Mutations in a minibinder designed against a Weissella DNA repair protein

Target, a DNA repair protein from Weissella (possibly a single domain): MKTLDVRGLYEQLYNQMGPQRWWPAERWMETIVGSILIQNASAKTIDPVIEKVGRETGFDPQVLIGLSQEELEQLIFEAGLYRSKAKYLRASLEFFGQYDFDLAPLQALETAELRKRIRAVNGIGNETADVWLVYIFGRAQFIADSYSRRLMNFLGGPEKLTYEKV

Starting minibinder: SFGLFIAIFILSAILMLVVSPEEAEELRELMRKLTSPEDLKKLMEKQAELISEHPDKVREIYEKIKDNPEFPEAKEFLDKILN

The predicted pose of the binder on its target:
């Protein structure tokens, strides 16, 4: 595809993401919920469920952590795999609850240590952890460096793993 | 969509292998300062510019990685940008 309407494509992609209110400090609980619900699902399926959660809880951490496990399952039922996703959501709420839902102590951590703690949360894999690091904690450069290292490793073989990344 | 954000970082990684060291550092600065939708728009505009300057090299690298399961579910978006 040599003659792509790059500006038109980026405008469409930007409107799907750029005006969204998922940037860190303002809507981080919505990002937590959405990143779990999207696992093994499509945005088309999950968007109405995210809207339902917003209507019923305001994405208020105190409302969410106060729900029983059965109530969490019913809240997200339409997302599919709701028993697993409710367990993951519970684990995530407990994790952030250890910090009283205050991101500052987590934000103060070095990115590698932060990632390690996030990855230890039940149901939070590599991709979801990277989403949290970028959208919630503003660690876009670390994530970009990680993909650059993996790309160089794949293209250049193991011996190129020893150089420092920029 | 989370896939788009991941696609943007994979695309930046590809571009860093294609462009000059000065251009690669410019991309890193844009990513380092990414704190708003306007910052994202600036990054995406720079990526489009660099892709337009090096379309065959960028596409060649993408073709090598697009079906590799080590790279995340950003394929749908990268196919739209690069194919």
């Amino acid at each position: 595809m040599k003659t792509l309407d790059v500006r038109g494509l980026y405008e469409q992609l930007y409107n799907q993401m750029g005006p969204q209110r998922w940037w860190p400090a303002e809507r981080w609980m919505e990002t937590i919920v959405g990143s779990i619900l999207i696992q093994n699902a499509s945005a088309k399926t999950i968007d109405p469920v995210i809207e339902k959660v917003g209507r019923e809880t305001g994405f208020d951490p105190q409302v969410l952590i106060g729900l029983s496990q059965e109530e969490l399952e019913q809240l997200i039922f339409e997302a599919g795999l709701y028993r697993s996703k409710a367990k993951y959501l519970r684990a995530s709420l407990e994790f952030f609850g250890q910090y009283d839902f205050d991101l500052a102590p987590l934000q103060a951590l070095e990115t590698a240590e932060l990632r390690k703690r996030i990855r230890a949360v039940n149901g939070i894999g590599n991709e979801t952890a990277d989403v949290w690091l970028v959208y919630i904690f503003g660690r876009a450069q670390f994530i970009a460096d990680s993909y650059s290292r993996r790309l160089m490793n794949f293209l250049g073989g193991p011996e190129k793993l020893t150089y420092e990344k920029v | 969509s989370f896939g788009l954000f991941i696609a943007i970082f994979i695309l930046s990684a590809i571009l860093m292998l294609v462009v000059s060291p000065e251009e690669a550092e410019e991309l890193r600065e844009l990513m380092r300062k990414l704190t708003s939708p306007e910052d994202l728009k600036k990054l995406m505009e720079k990526q489009a510019e660099l892709i337009s300057e090096h379309p065959d090299k960028v596409r060649e690298i993408y073709e090598k990685i697009k079906d590799n399961p080590e790279f995340p579910e950003a394929k749908e978006f990268l196919d739209k940008i690069l194919n």

All structures and binding effects described here were computed, and none were measured.

Variant 1. K80T shortened a lysine in binder helix 5 that rested on target Leu9. Computed binding was essentially unchanged, and the starting design remained the baseline. Thr80 found no steady partner, suggesting that the Leu9 contact contributed little.

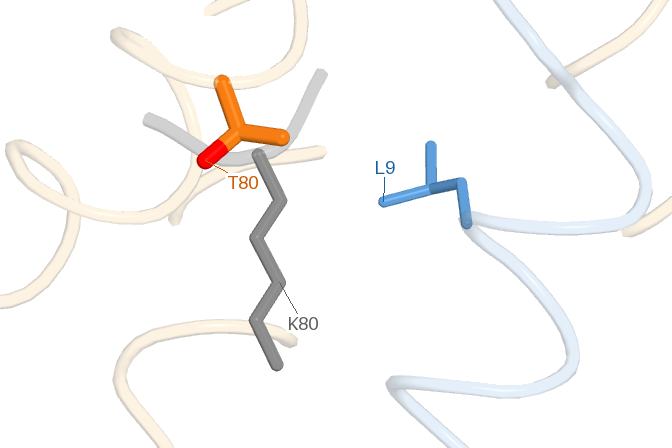
K80T near target Leu9, with the old side chain gray, the new one orange and target residues blue. These views use one predicted model apiece and draw its polar contacts as dashes; some don't hold up in repeat predictions, and the text doesn't count them.

Variant 2. S1Y/L34N/I81M replaced binder Ser1, which grazed target Tyr135, loop residue Leu34, which lay against target Trp23 and Ala140, and Ile81, which met target Leu9 and Leu13. The combination was predicted to impair binding and was dropped. The model could not place this binder reliably, so no contacts were available to explain the result.

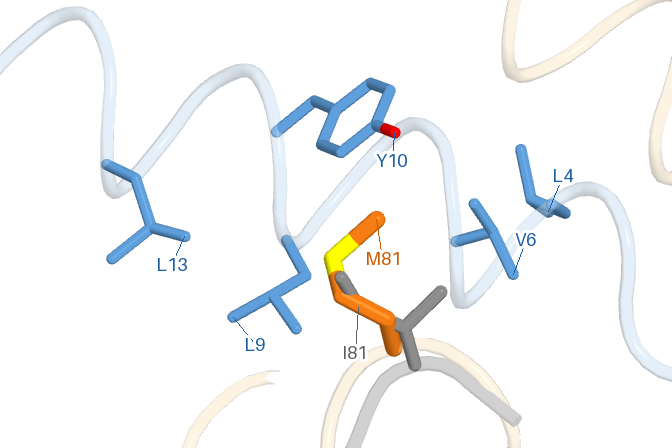
I81M with target Leu4, Val6, Leu9, Tyr10 and Leu13.

Variant 3. I6M/I14V/S36Q altered Ile6 and Ile14 in binder helix 1, which touched target Tyr147 and Leu151 respectively, and loop residue Ser36, which brushed target Trp23. Predicted affinity increased, making this the new baseline. Met6 reached target Asp130, Val14 loosened against Leu151, and Gln36 stayed peripheral. Binder Met16 and Arg28 gained contacts with target Ala144 and Gln141. Helix 1 may have settled more favorably, but no single mutation could be credited.

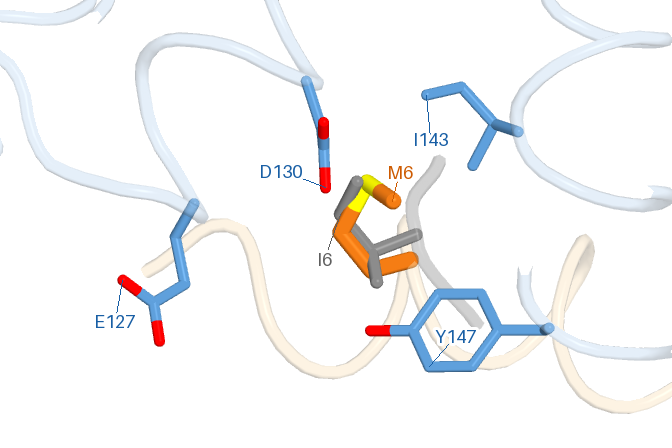
I6M with target Glu127, Asp130, Ile143 and Tyr147.

Variant 4. A48L enlarged an alanine in binder helix 3 that sat against target Leu4 and Val6. The modelled interface deteriorated, and alanine was retained. Leu48 kept only Val6, suggesting that a small side chain lets this helix approach the target's N-terminal region more closely.

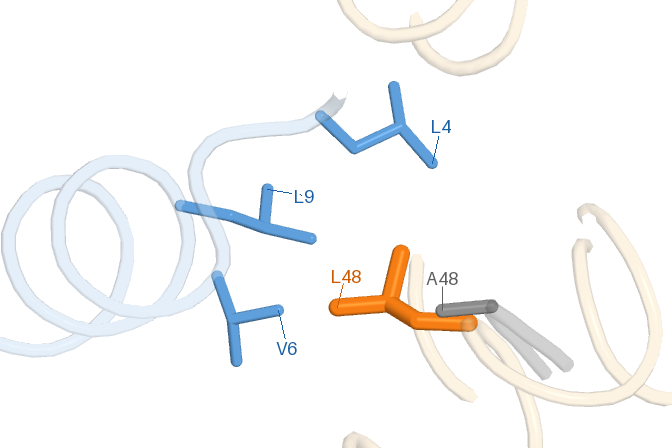
A48L with target Leu4, Val6 and Leu9.

Variant 5. In F5R/F9I/T35K, the outgoing binder residues were Phe5, against target Met17, Val134 and Tyr135, Phe9, against Val134 and Ala140, and Thr35, at the edge of Trp23 and Pro24. Computed binding went up, and all three mutations entered the baseline. Arg5 kept Val134 and Tyr135, Ile9 added target Ile143 and Ala144, and Lys35 had no lasting contact. Binder Met6 also gained target Val131 and Val134. Compact isoleucine may have seated the helix better, although the mutations' shares were unresolved.

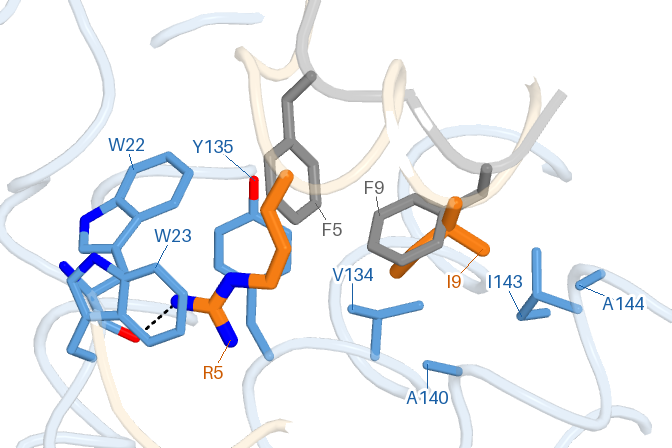
F5R/F9I, with the old binder overlaid on the new pose, among target Trp22, Trp23, Val134, Tyr135, Ala140, Ile143 and Ala144.

Variant 6. L4F exchanged a leucine in binder helix 1 that contacted target Leu13 and Met17. This variant was more likely to bind, by the model, and became the baseline. Phe4 kept both partners and reached target Gly18, while binder Phe2 gained target Trp23, Gly34 and Ser35. The broader ring probably covered this nonpolar patch more fully, glycine leaving room for it.

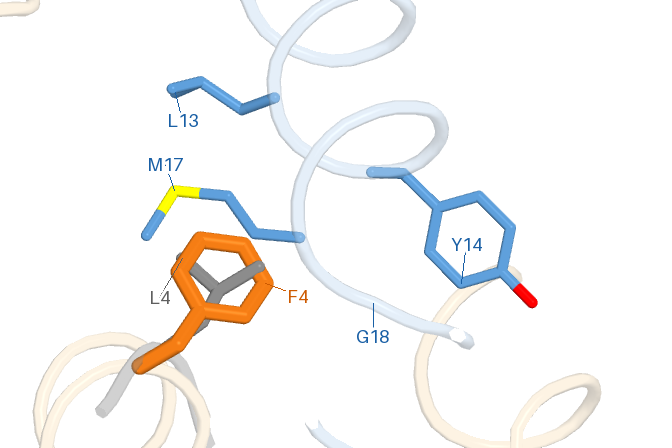
L4F with target Leu13, Tyr14, Met17 and Gly18.

Variant 7. R5L/Q36S/I51V removed binder Arg5, which now lay along target Trp22 and Tyr135 and hydrogen-bonded to the Trp23 backbone. It also changed Gln36, which skimmed Trp22, and Ile51, which met target Val6 and Tyr10. Predicted affinity decreased, and the baseline stood. Leu5 kept the aromatic contacts, but its side chain could not form the hydrogen bond. Ser36 remained marginal and Val51 lost Tyr10. The loss at either position 5 or 51 could have been responsible.

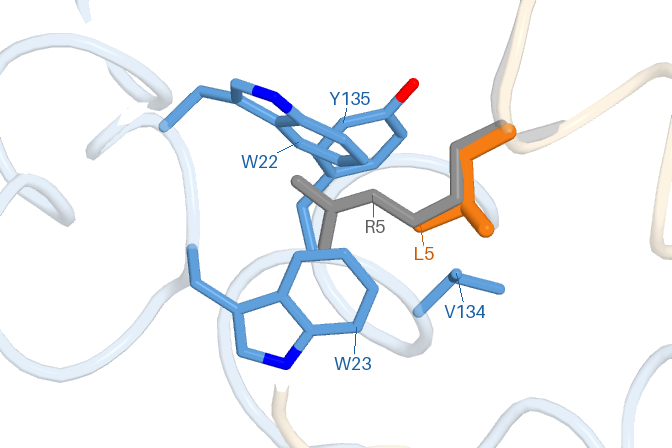
R5L with target Trp22, Trp23, Val134 and Tyr135.

Variant 8. R5F alone restored the original phenylalanine in place of the binder arginine bonded to target Trp23. Computed binding went down sharply, so arginine stayed. Phe5 touched target Trp22, Val134 and Tyr135 but lacked the hydrogen bond, and binder Ile9 lost Val134. As with leucine, nonpolar contact seemed a poor substitute for a side chain that can both lie along aromatic rings and donate to a backbone carbonyl.

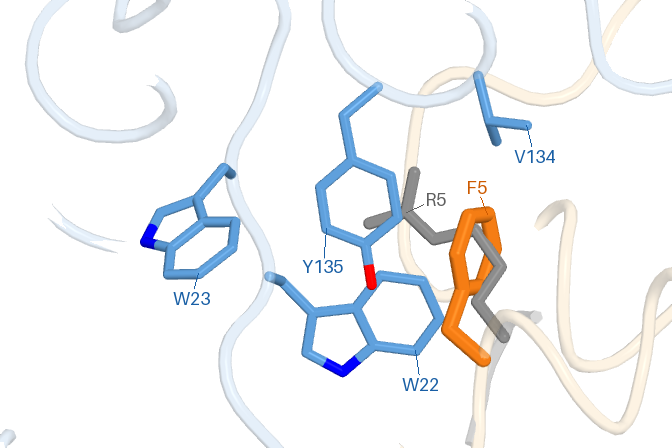
R5F with target Trp22, Trp23, Val134 and Tyr135.

Variant 9. L11I/R32D/L82F changed binder Leu11 and Leu82, in slight contact with target Tyr10 and Leu4 respectively, and helix 2 residue Arg32, hydrogen-bonded to target Gln141. Predicted affinity stayed about level, and the baseline was kept. Ile11 was still marginal, Asp32 lost the hydrogen bond, and Phe82 settled against Leu4. Either that bond was dispensable or other changes offset its loss.

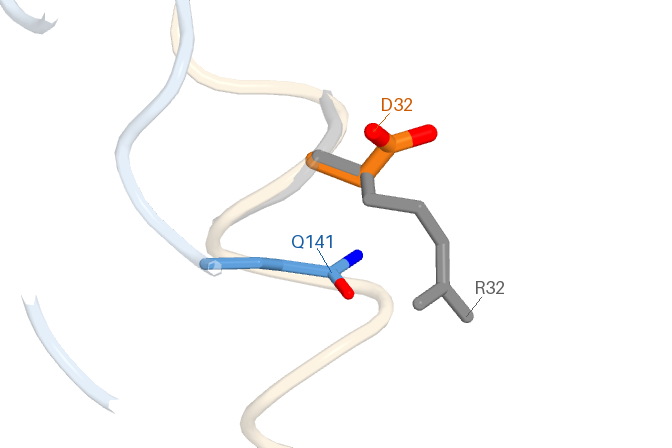
R32D beside target Gln141.

Variant 10. F2W/K35M/L40M replaced binder Phe2, nestled among target Trp23, Gly34, Ser35, Ile38, Val131 and Tyr135, together with Lys35, which grazed Trp22, and Leu40, which touched Tyr14 and Trp22. The set was predicted to impair binding and was not adopted. The binder shifted: Trp2 lost target Ile38, Met35 reached Pro24 and Phe137, and Met40 traded its predecessor's partners for Trp23. The bond from binder Arg5 moved to the target Trp22 backbone. The larger indole may have fitted the pocket poorly, though it was not tested alone.

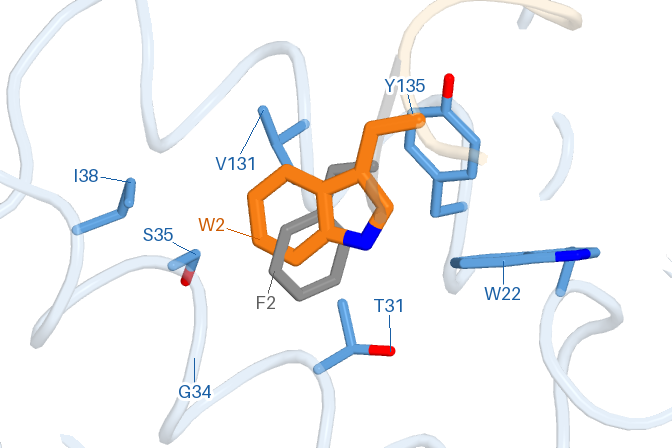
F2W with target Trp22, Thr31, Gly34, Ser35, Ile38, Val131 and Tyr135.

Variant 11. I9F/R59K/K64M altered binder Ile9, seated on target Val134, Ala140, Ile143 and Ala144, and two helix 4 residues, Arg59, with no steady partner, and Lys64, against target Leu155. The modelled interface deteriorated greatly, leaving the baseline in place. Lys59 and Met64 behaved like their predecessors. Phe9, however, lost Ile143 and Ala144 while gaining Tyr135, and binder Arg5 lost its bond to target Trp23. Excess bulk at position 9 was the likeliest cause.

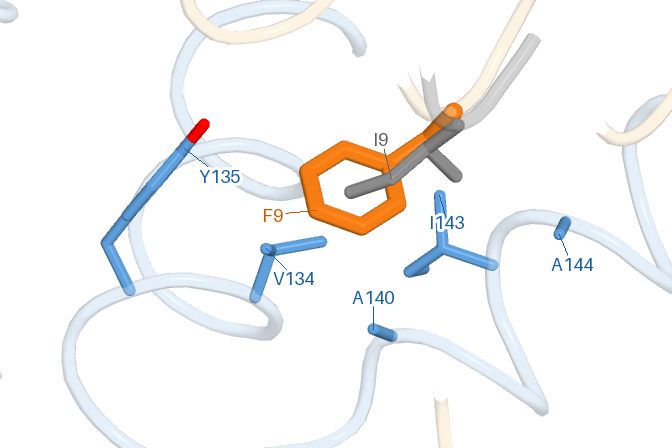
I9F with target Val134, Tyr135, Ala140, Ile143 and Ala144.

Variant 12. A13Q/R32H/L40I changed binder Ala13, which lay against target Ala144, Tyr147 and Ser148 and made a backbone hydrogen bond to Ser148. It also replaced Arg32, bonded to target Gln141, and Leu40, against Tyr14 and Trp22. The variant was far less likely to bind, by the model, and was discarded. No trustworthy binding arrangement emerged. Glutamine may have been too large for the space around Ala13, but this remained conjecture.

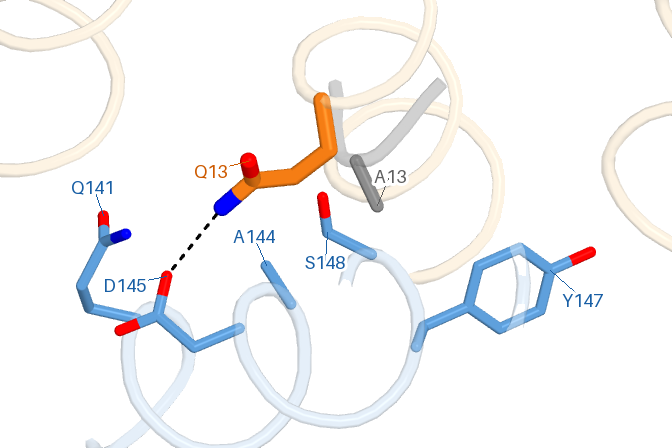
A13Q with target Gln141, Ala144, Asp145, Tyr147 and Ser148.

Variant 13. M16E/F71V/E73M replaced binder Met16, against target Ala144, loop residue Phe71, amid Tyr147, Arg150, Leu151 and Phe154, and Glu73, hydrogen-bonded to Tyr147. Predicted affinity decreased steeply, and none was carried forward. Glu16 brought a negative charge near target Asp145, Val71 kept only Leu151, and Met73 lost the hydrogen bond. Repulsion, reduced packing and the missing bond could each have contributed.

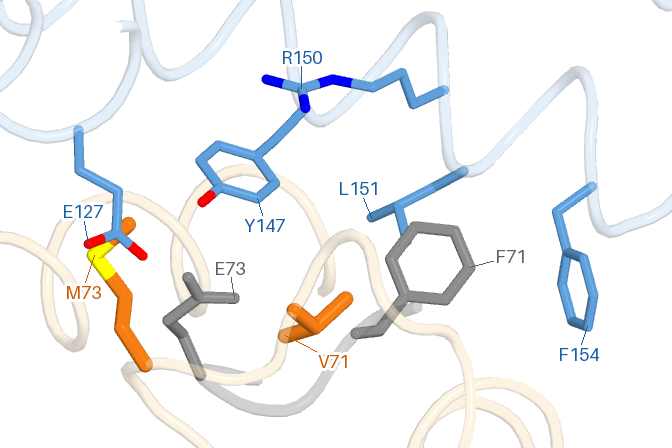
F71V/E73M with target Glu127, Tyr147, Arg150, Leu151 and Phe154.

Variant 14. I81M, this time alone, changed an isoleucine in binder helix 5 that touched target Leu9 and Tyr10. Computed binding went down, so isoleucine was kept. Met81 lost Tyr10, and binder Arg5 lost its bond to target Trp23. The stiffer, branched isoleucine probably suited this patch better, consistent with variant 2.

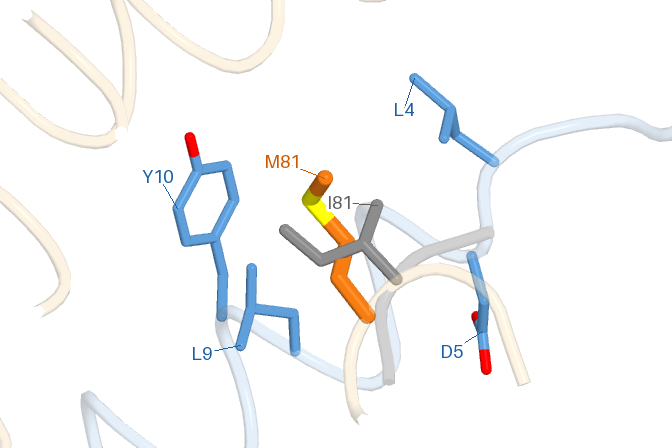
I81M with target Leu4, Asp5, Leu9 and Tyr10.

Variant 15. I9M/A48Y/I65V altered binder Ile9, on the patch from target Val134 to Ala144, Ala48, against Val6 and Tyr10, and Ile65, against Phe154. Together they were predicted to impair binding severely and were set aside. Met9 lost target Ile143 and Ala144, as phenylalanine had, and Tyr48 kept only Val6, as leucine had. Val65 added target Leu151 and Leu155, so poor fit at positions 9 and 48 seemed the more plausible explanation.

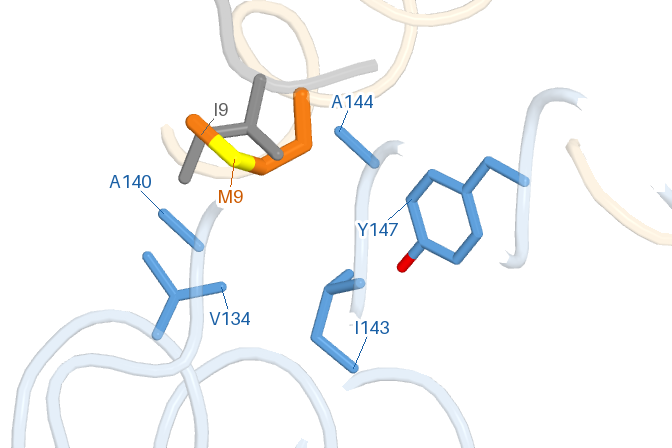
I9M with target Val134, Ala140, Ile143, Ala144 and Tyr147.

Variant 16. F2M/F4L/L17V replaced binder Phe2, in the pocket between target Ser35 and Tyr135, Phe4, over Leu13, Met17 and Gly18, and Leu17, against Leu151 and Met152. The modelled interface deteriorated markedly, and the baseline held. Met2 made no stable contact, Leu4 exchanged Gly18 for Trp22, and Val17 kept both partners. The vacated pocket probably compounded the reversal of L4F.

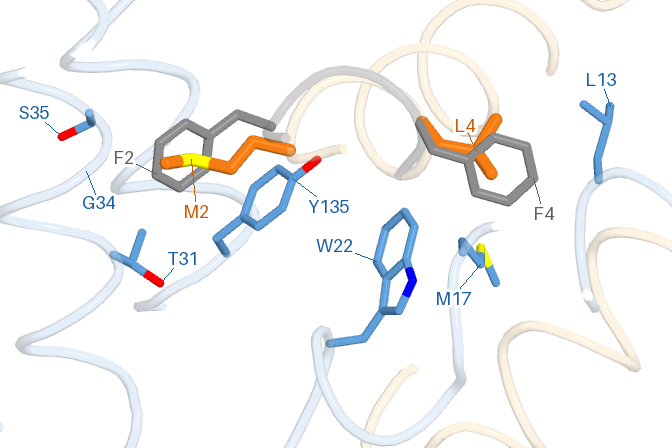
F2M/F4L with target Leu13, Met17, Trp22, Thr31, Gly34, Ser35 and Tyr135.

The best design was variant 6, carrying L4F/F5R/I6M/F9I/I14V/T35K/S36Q. Its predicted binding was far better than that of the starting design, and its interface was modelled with confidence.

Final minibinder: SFGFRMAIIILSAVLMLVVSPEEAEELRELMRKLKQPEDLKKLMEKQAELISEHPDKVREIYEKIKDNPEFPEAKEFLDKILN

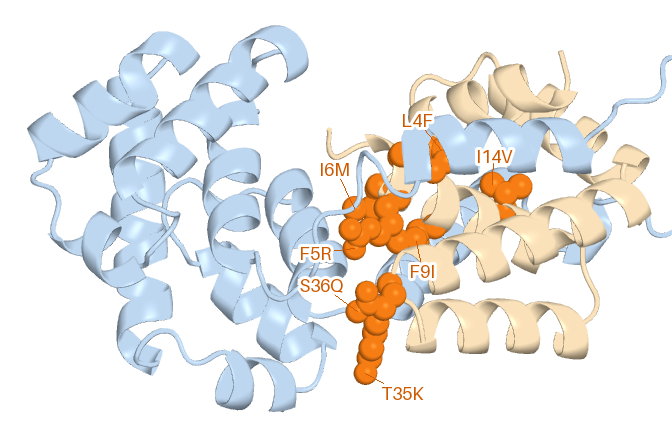
The final complex, with the target pale blue, the binder pale orange and side chains differing from the start as orange spheres.

The predictions favored a largely nonpolar interface carried by the binder's N-terminus and first helix. Single mutations supported binder Phe4 over target Leu13, Met17 and Gly18, Arg5 donating a hydrogen bond to the target Trp23 backbone, a small Ala48 beside target Val6, and branched Ile81 against target Leu9 and Tyr10. Combined mutations suggested, less firmly, Phe2 in the pocket by target Ile38 and Tyr135, flexible Met6 by target Val131, compact Ile9 over target Ile143 and Ala144, a small residue at binder position 13, and aromatic Phe71 against target Tyr147, Arg150, Leu151 and Phe154. Binder positions 11, 32, 80 and 82 appeared more tolerant. The predictions argued against purely hydrophobic residues at binder position 5, added bulk at 48 and methionine at 81, and probably against larger residues at 2, 9 and 13 or an acidic side chain near target Asp145.